Designing a minibinder against an ArsR/SmtB family transcription factor

The site on this Bacillota metalloregulator posed the problem of covering a greasy patch with a charged rim. The target's helices supplied the nonpolar I4, L7, L16, F79, I82, L83 and I87, bordered by K3, K8, D12, E86 and D90. A binder had to fit the hydrocarbon without stranding those charges away from water.

Target sequence: MDKIKILKALSDNTRLSILNLLNGEKLCVCEIEAILDNTQSNISRHLAKLKEADLILSTKYAQWVHYELNYELLQKHQFIKILLEEIKDDDYYRTQIEKIEKYKIEDSKCNDKVS

Starting binder, 74 residues with two helices facing the target: SKSHERNILKFLIRVFESMKRSLKKEIRSYENSKDQGGSGGDDEEIQKEIEELKEELEDAKDIKQELIKMLKDL

The predicted pose of the binder on its target:
Amino acid sequence: MDKIKILKALSDNTRLSILNLLNGEKLCVCEIEAILDNTQSNISRHLAKLKEADLILSTKYAQWVHYELNYELLQKHQFIKILLEEIKDDDYYRTQIEKIEKYKIEDSKCNDKVS
Amino acid sequence: SKSHERNILKFLIRVFESMKRSLKKEIRSYENSKDQGGSGGDDEEIQKEIEELKEELEDAKDIKQELIKMLKDL
Repeated sequence: MDKIKILKALSDNTRLSILNLLNGEKLCVCEIEAILDNTQSNISRHLAKLKEADLILSTKYAQWVHYELNYELLQKHQFIKILLEEIKDDDYYRTQIEKIEKYKIEDSKCNDKVS
Repeated sequence: SKSHERNILKFLIRVFESMKRSLKKEIRSYENSKDQGGSGGDDEEIQKEIEELKEELEDAKDIKQELIKMLKDL
């Protein structure tokens, strides 16, 4: 049952892109939307679906929400880790990782509010 | 086009097929250990492990079928 919910959450290109960006990073919604060149409302919708599937965790730091992978879930369900390692080498997802340095904002300077 | 999503589902189908093979091999290994005549207490623990692995095998089969269905609906 939990595995089916996870699989449905993983079966979207944008959600996999988000998970790939969060692999080893903590990012706020404004950073994710800038890297993926997508609207905040669309990114927020996908973040909600990932959080509902327990794939990501959110933490409030000052007035901003940061997201990270739920590594406890990845440890329990090895197929998630295997998938993320597979997409790492894919040109589409790899070029998104290269954008992190360009769009990453210092702590406390992410002025976009979570909607 | 949904080509990236198709490739993801195809990859996951292969992952769960590999998991099925690994689970079958592990079940067989435990069954062979039980046949070599352990103590009664060890037999009960081994049987519990076999049952848990069989449940995981059935889950992997069900998930593979769901992935095939998702691929067809894409």

All the structures and binding outcomes here came from computational prediction, and none was measured. Each candidate was made from the template, the best design at that point, and compared with it.

Candidate 1. F11W and L67F enlarged two binder residues: F11 on helix 1, which lay against the target's I82, L83 and E86, and L67 on helix 2, which touched its L7. The pair reduced predicted binding. No reliable pose emerged, so crowding by either ring was only a possible explanation.

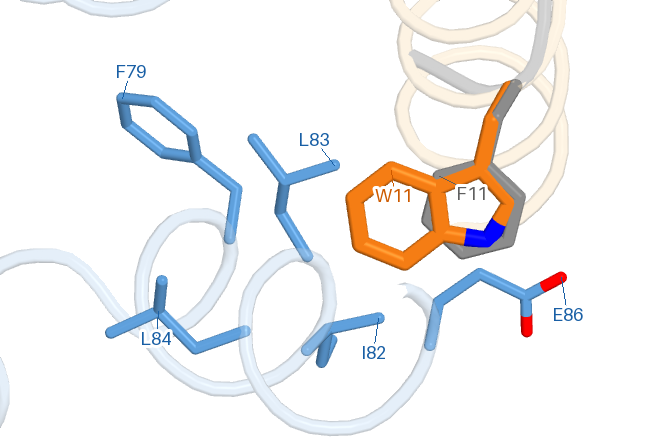
F11W near the target's F79, I82, L83 and E86, with the variant laid onto the earlier pose; in close-ups the old side chain is gray, the new one orange and the target's residues blue. Here and below, any dashes link polar atoms that lie close in one sampled model; a bond that most other predictions lack is treated as absent in the text.

Candidate 2. E5N removed a helix 1 charge beside the target's like-charged D12, while L12K replaced a leucine resting on the target's L83. The target was predicted to be bound worse than by the template, and the binder could not be placed with confidence. Burying lysine against leucine may have cost more than any repulsion relieved.

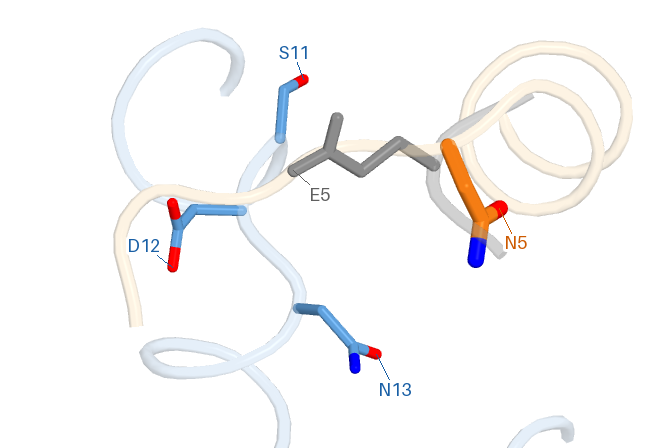
E5N beside the target's S11, D12 and N13, with the variant laid onto the earlier pose.

Candidate 3. F11N put a small amide in place of the ring on the target's I82, L83 and E86, and E66D shortened the helix 2 glutamate touching its I4. Modelled binding was diminished, with no dependable pose. Both mutations withdrew nonpolar surface, which probably mattered on this patch.

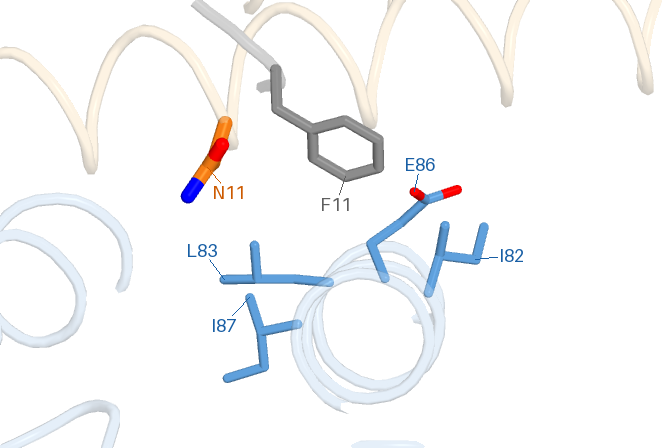
F11N with the target's I82, L83, E86 and I87.

Candidate 4. N7K, I63M and L74V came together. Binder N7 on helix 1 and L74 at the chain's end had no steady partners, while I63 on helix 2 met the target's K3 and L7. The edited binder was expected to bind more strongly, and became the template. Its K7 formed a salt bridge with the target's D90, and M63 reached F79 while keeping the old contacts; V74 stayed clear. Binder E5 also gained the target's S11, and E66 its L7. The charge pair and methionine's longer reach were both plausible contributors.

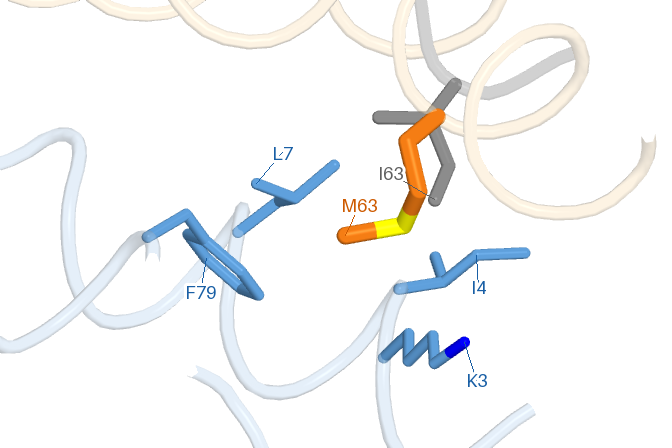
I63M among the target's K3, I4, L7 and F79.

Candidate 5. E5Q neutralized the glutamate by the target's S11 and D12, F11I removed the ring on I82, L83 and E86, and L67I reshaped the leucine on L7. Predicted affinity stayed about level, and the template was kept. Binder Q5 only grazed S11, I11 retained just L83, and I67 still met L7. Binder I8 moved from L83 toward the target's S11–N13 stretch, and H4 left its Y92. Gains and losses may have cancelled.

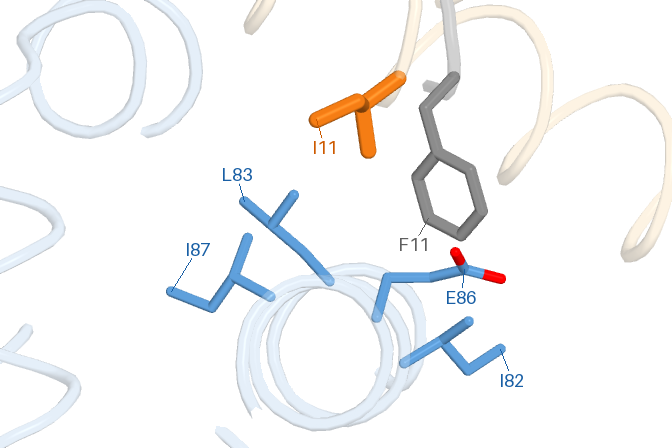
F11I facing the target's I82, L83, E86 and I87.

Candidate 6. S1T altered the binder's first residue, whose backbone hydrogen-bonded to the target's N13. With it came E5Q, beside S11 and D12, and M70F, on helix 2 against L7 and K8. The prediction was a worse binder. Binder T1 scarcely reached N13 and E66 lost L7, although Q5 hydrogen-bonded to the S11 backbone and F70 kept methionine's partners. The rigid ring may have fitted less well, but the lost N13 bond was also suspect.

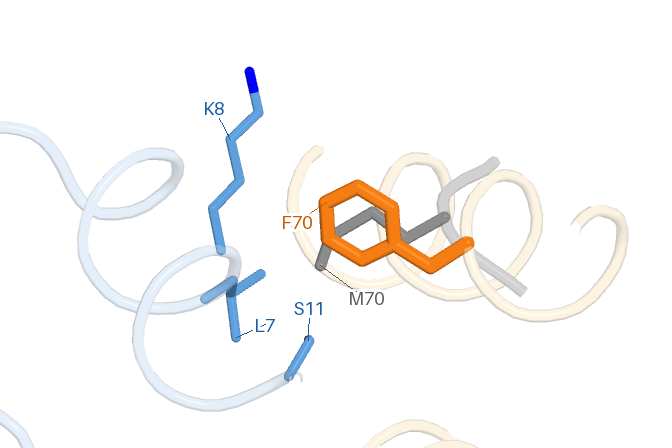
M70F with the target's L7, K8 and S11.

Candidate 7. F16M replaced the helix 1 ring lying on the target's F79, and M70Y the methionine on its L7 and K8. Together they sharply reduced predicted binding, leaving no trustworthy pose. Losing an aromatic pairing and forcing in a bulky phenol could each have been costly.

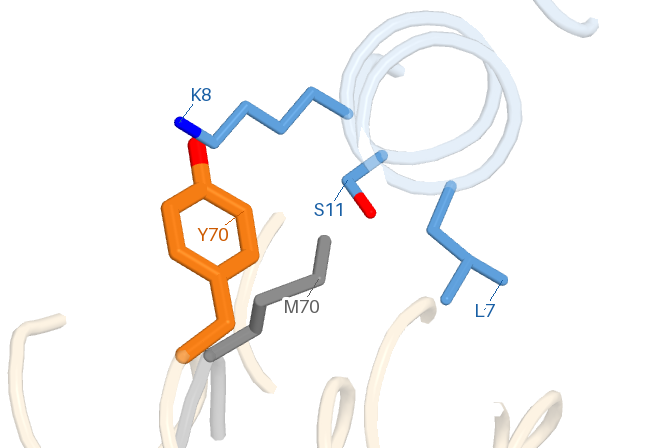
M70Y near the target's L7, K8 and S11.

Candidate 8. F11Y added a hydroxyl to the ring on the target's I82, L83 and E86, F16M changed the partner of F79, and D59W replaced a helix 2 aspartate salt-bridged to K3. The target was expected to be bound far worse. The pose was too uncertain to assign blame, though tryptophan could not have preserved the charge pair.

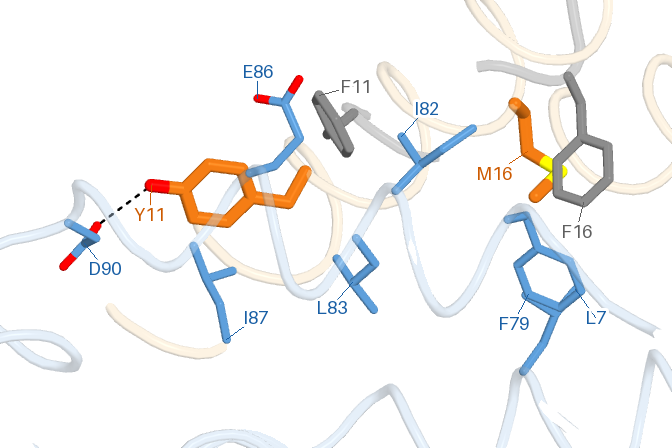
F11Y and F16M with the target's L7, F79, I82, L83, E86, I87 and D90.

Candidate 9. S1K changed the residue whose backbone bonded to the target's N13, and M70Y again changed the one on L7 and K8. Computed binding was greatly diminished, with no convincing placement. Two large losses sharing M70Y pointed toward that tyrosine, although it was never tested alone.

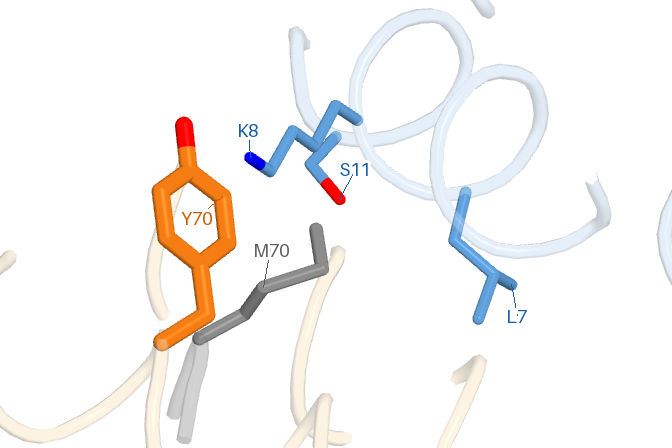
M70Y beside the target's L7, K8 and S11.

Candidate 10. F11L and L12V shrank the binder's neighbors on the target's L83, while L67F enlarged its contact with L7. This binder was predicted to bind much less strongly, and found no reliable pose. Since a smaller residue at position 11 had been tolerated in candidate 5, suspicion fell more on valine's short reach or the ring at 67.

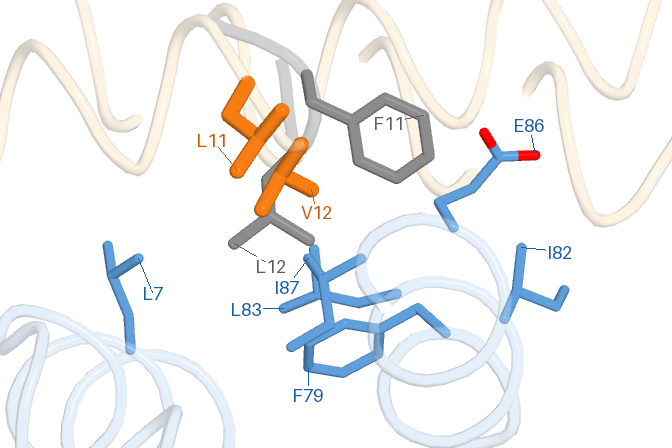
F11L and L12V with the target's L7, F79, I82, L83, E86 and I87.

Candidate 11. H4V replaced a helix 1 histidine touching the target's N13 and Y92, and F16L the ring on F79. Predicted affinity sank below the template's. The binder shifted, bringing V4 onto the target's D90 and L16 onto its L7. Binder I8, F11 and V15 found new nonpolar partners, but the K7–D90 salt bridge, E5's contact with S11 and F11's with E86 disappeared. The replaced rings may have helped hold the helix in register.

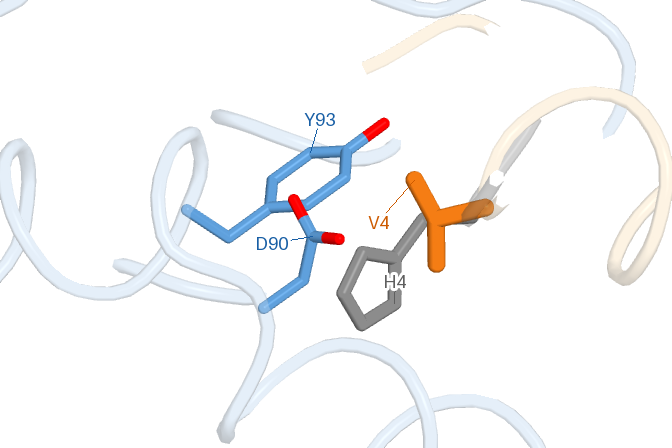
H4V near the target's D90 and Y93, with the old binder laid onto the new pose.

Candidate 12. K7F and D59N removed the binder's charges paired with the target's D90 and K3, while F11Y modified the ring on I82, L83 and E86. The prediction was a far worse binder, without a credible pose. Giving up both salt bridges was a likely cause, and obscured whatever the tyrosine did.

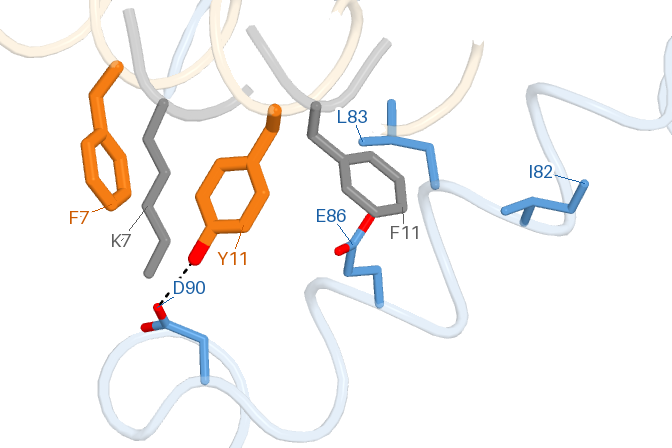
F11Y and K7F with the target's I82, L83, E86 and D90.

Candidate 13. F11W enlarged the ring on the target's I82, L83 and E86, L12V shortened the leucine on L83, and M70L branched the side chain on L7 and K8. The combination greatly reduced modelled binding, and the pose was unresolved. All three remained nonpolar, suggesting that shape mattered as well as greasiness.

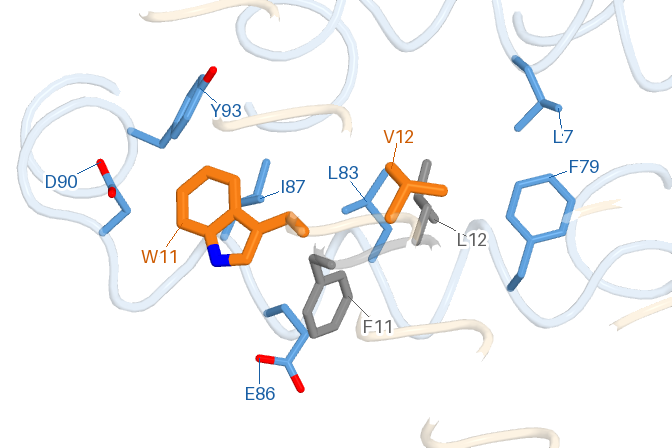
F11W and L12V with the target's L7, F79, L83, E86, I87, D90 and Y93.

Candidate 14. E49K reversed a helix 2 charge with no steady target partner, and L67V trimmed the leucine on the target's L7. The target was predicted to be bound far better, and this became the template. Binder V67 still touched L7, and K49 touched nothing steadily. Helix 1 repacked: I8 traded L83 for S11 and D12, F11 traded I82 for I87, and E5 left S11. The smaller valine may have let the helices settle more comfortably, consistent with the losses that included phenylalanine there, but an indirect effect of K49 could not be excluded.

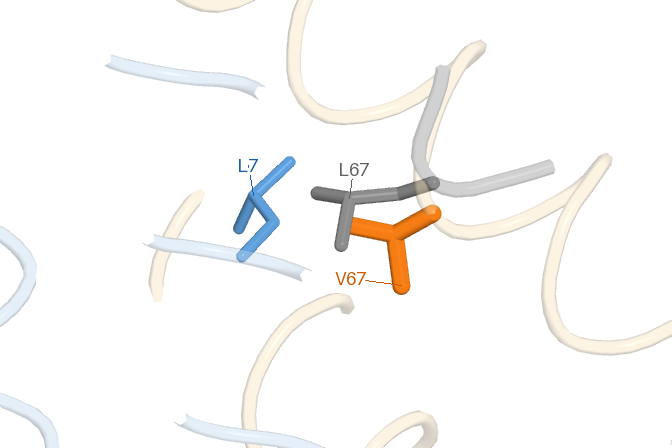
L67V against the target's L7.

Candidate 15. F11Y returned, with the ring now against the target's L83, I87 and D90, alongside I46L at a helix 2 position with no steady target contact. Predicted binding was enhanced, and both were carried into the template. Binder Y11 kept those partners, added E86 and hydrogen-bonded to D90; E5 regained S11, and L46 stayed off the interface. Tyrosine plausibly suited this boundary, with its ring on hydrocarbon and its hydroxyl on a carboxylate. Its earlier losses may have reflected the accompanying mutations or the older packing.

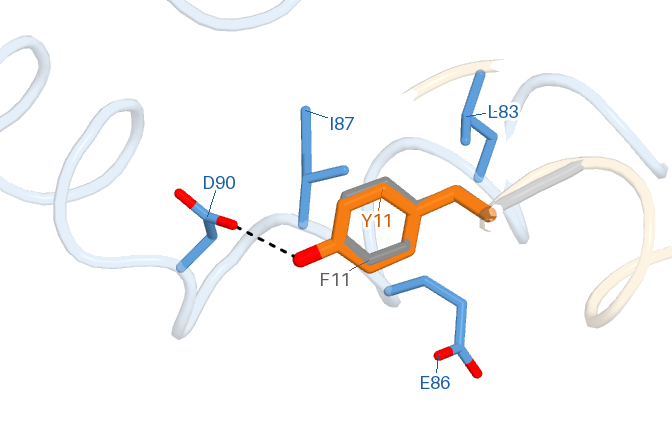
F11Y with the target's L83, E86, I87 and D90.

Candidate 16. E5Q changed the residue on the target's S11, V15A trimmed a helix 1 valine spanning F79, I82 and L83, and E66I replaced the glutamate on I4 and L7. The result was expected to bind less strongly. Binder A15 retained only I82, Q5 merely brushed S11, and I66 kept the same partners. Although binder L12 gained F79, a gap left by alanine was a likely cost.

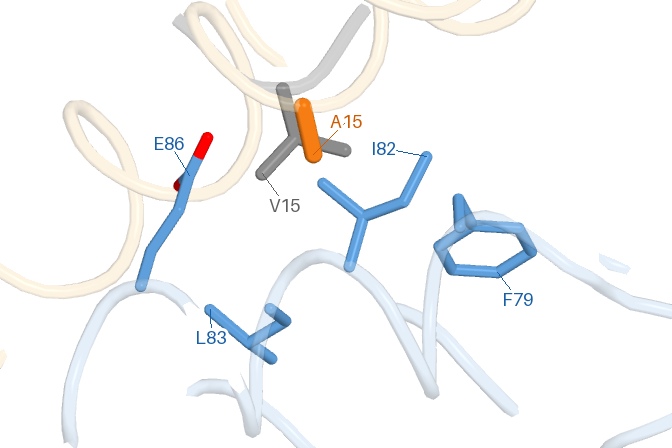
V15A facing the target's F79, I82, L83 and E86.

Candidate 17. F16L and M19A shrank two helix 1 residues, the first on the target's L7 and F79, the second on F79 and I82. Predicted affinity fell below the template's. Each kept only F79, while binder Y11 lost its packing on E86 and D90, and E5 left S11. New contacts from binder L12 to F79, and E56 to K76 and the Q78 backbone, apparently did not repay the thinner nonpolar cover.

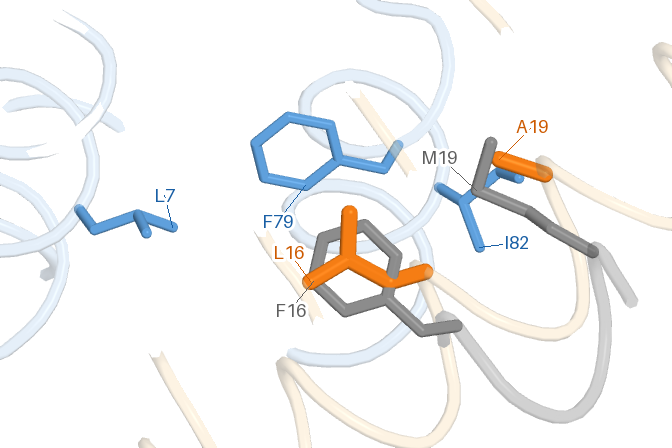
M19A and F16L with the target's L7, F79 and I82.

Candidate 18. S18K and S22L replaced two helix 1 serines, neither in steady contact with the target. The prediction was essentially no change in binding, so the template stood. Binder K18 formed a salt bridge with the target's E86, which V15 now also touched, while L22 found no partner. An exposed charge pair may gain little over contact with water.

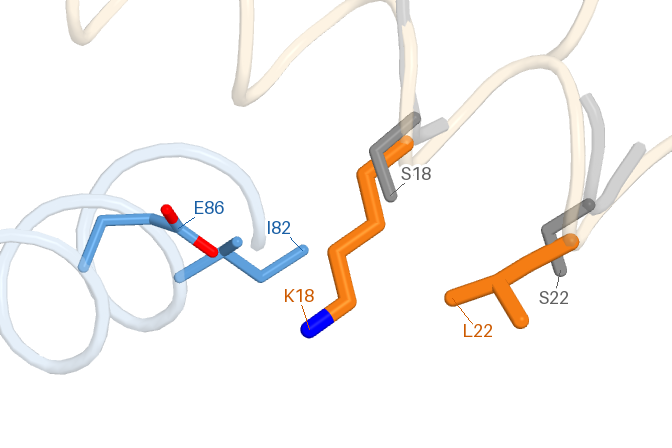
S18K and S22L near the target's I82 and E86.

The best design was candidate 15, carrying N7K, F11Y, I46L, E49K, I63M, L67V and L74V. It was predicted to bind far better than the start, with a confidently modelled interface.

Final sequence: SKSHERKILKYLIRVFESMKRSLKKEIRSYENSKDQGGSGGDDEELQKKIEELKEELEDAKDMKQEVIKMLKDV

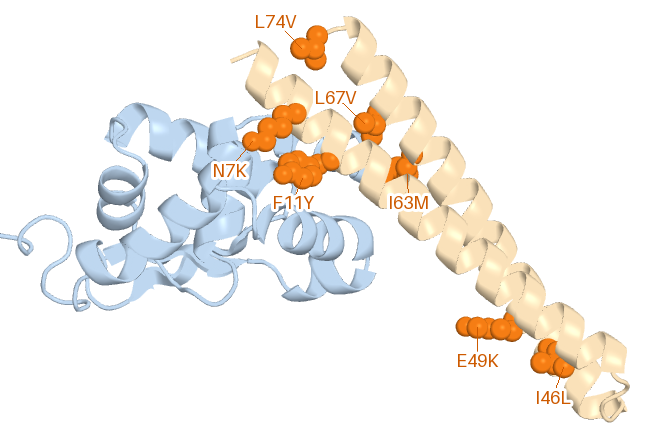
The whole final complex, with the target pale blue, the binder pale orange and the side chains that differ from the start as orange spheres.

The predictions favored close nonpolar cover of the target's L7, F79, I82 and L83. On binder helix 1, that meant L12, V15, F16 and M19, with I8 against the target's S11–N13 loop and L16. On helix 2, it meant flexible methionines at 63 and 70 and a small valine at 67, all meeting the target's L7. At the rim, they favored a lysine at 7 and a tyrosine at 11 for the target's D90, and an aspartate at 59 for its K3.

They disfavored candidates with aromatics at binder positions 67 or 70, tryptophan or asparagine at 11, a charge at 12, smaller side chains at 12, 15, 16 or 19, or the loss of either salt bridge. Neutralizing E5 or adding a lysine for the target's E86 brought no evident gain. Because every candidate combined mutations, these preferences remained inferences about individual positions.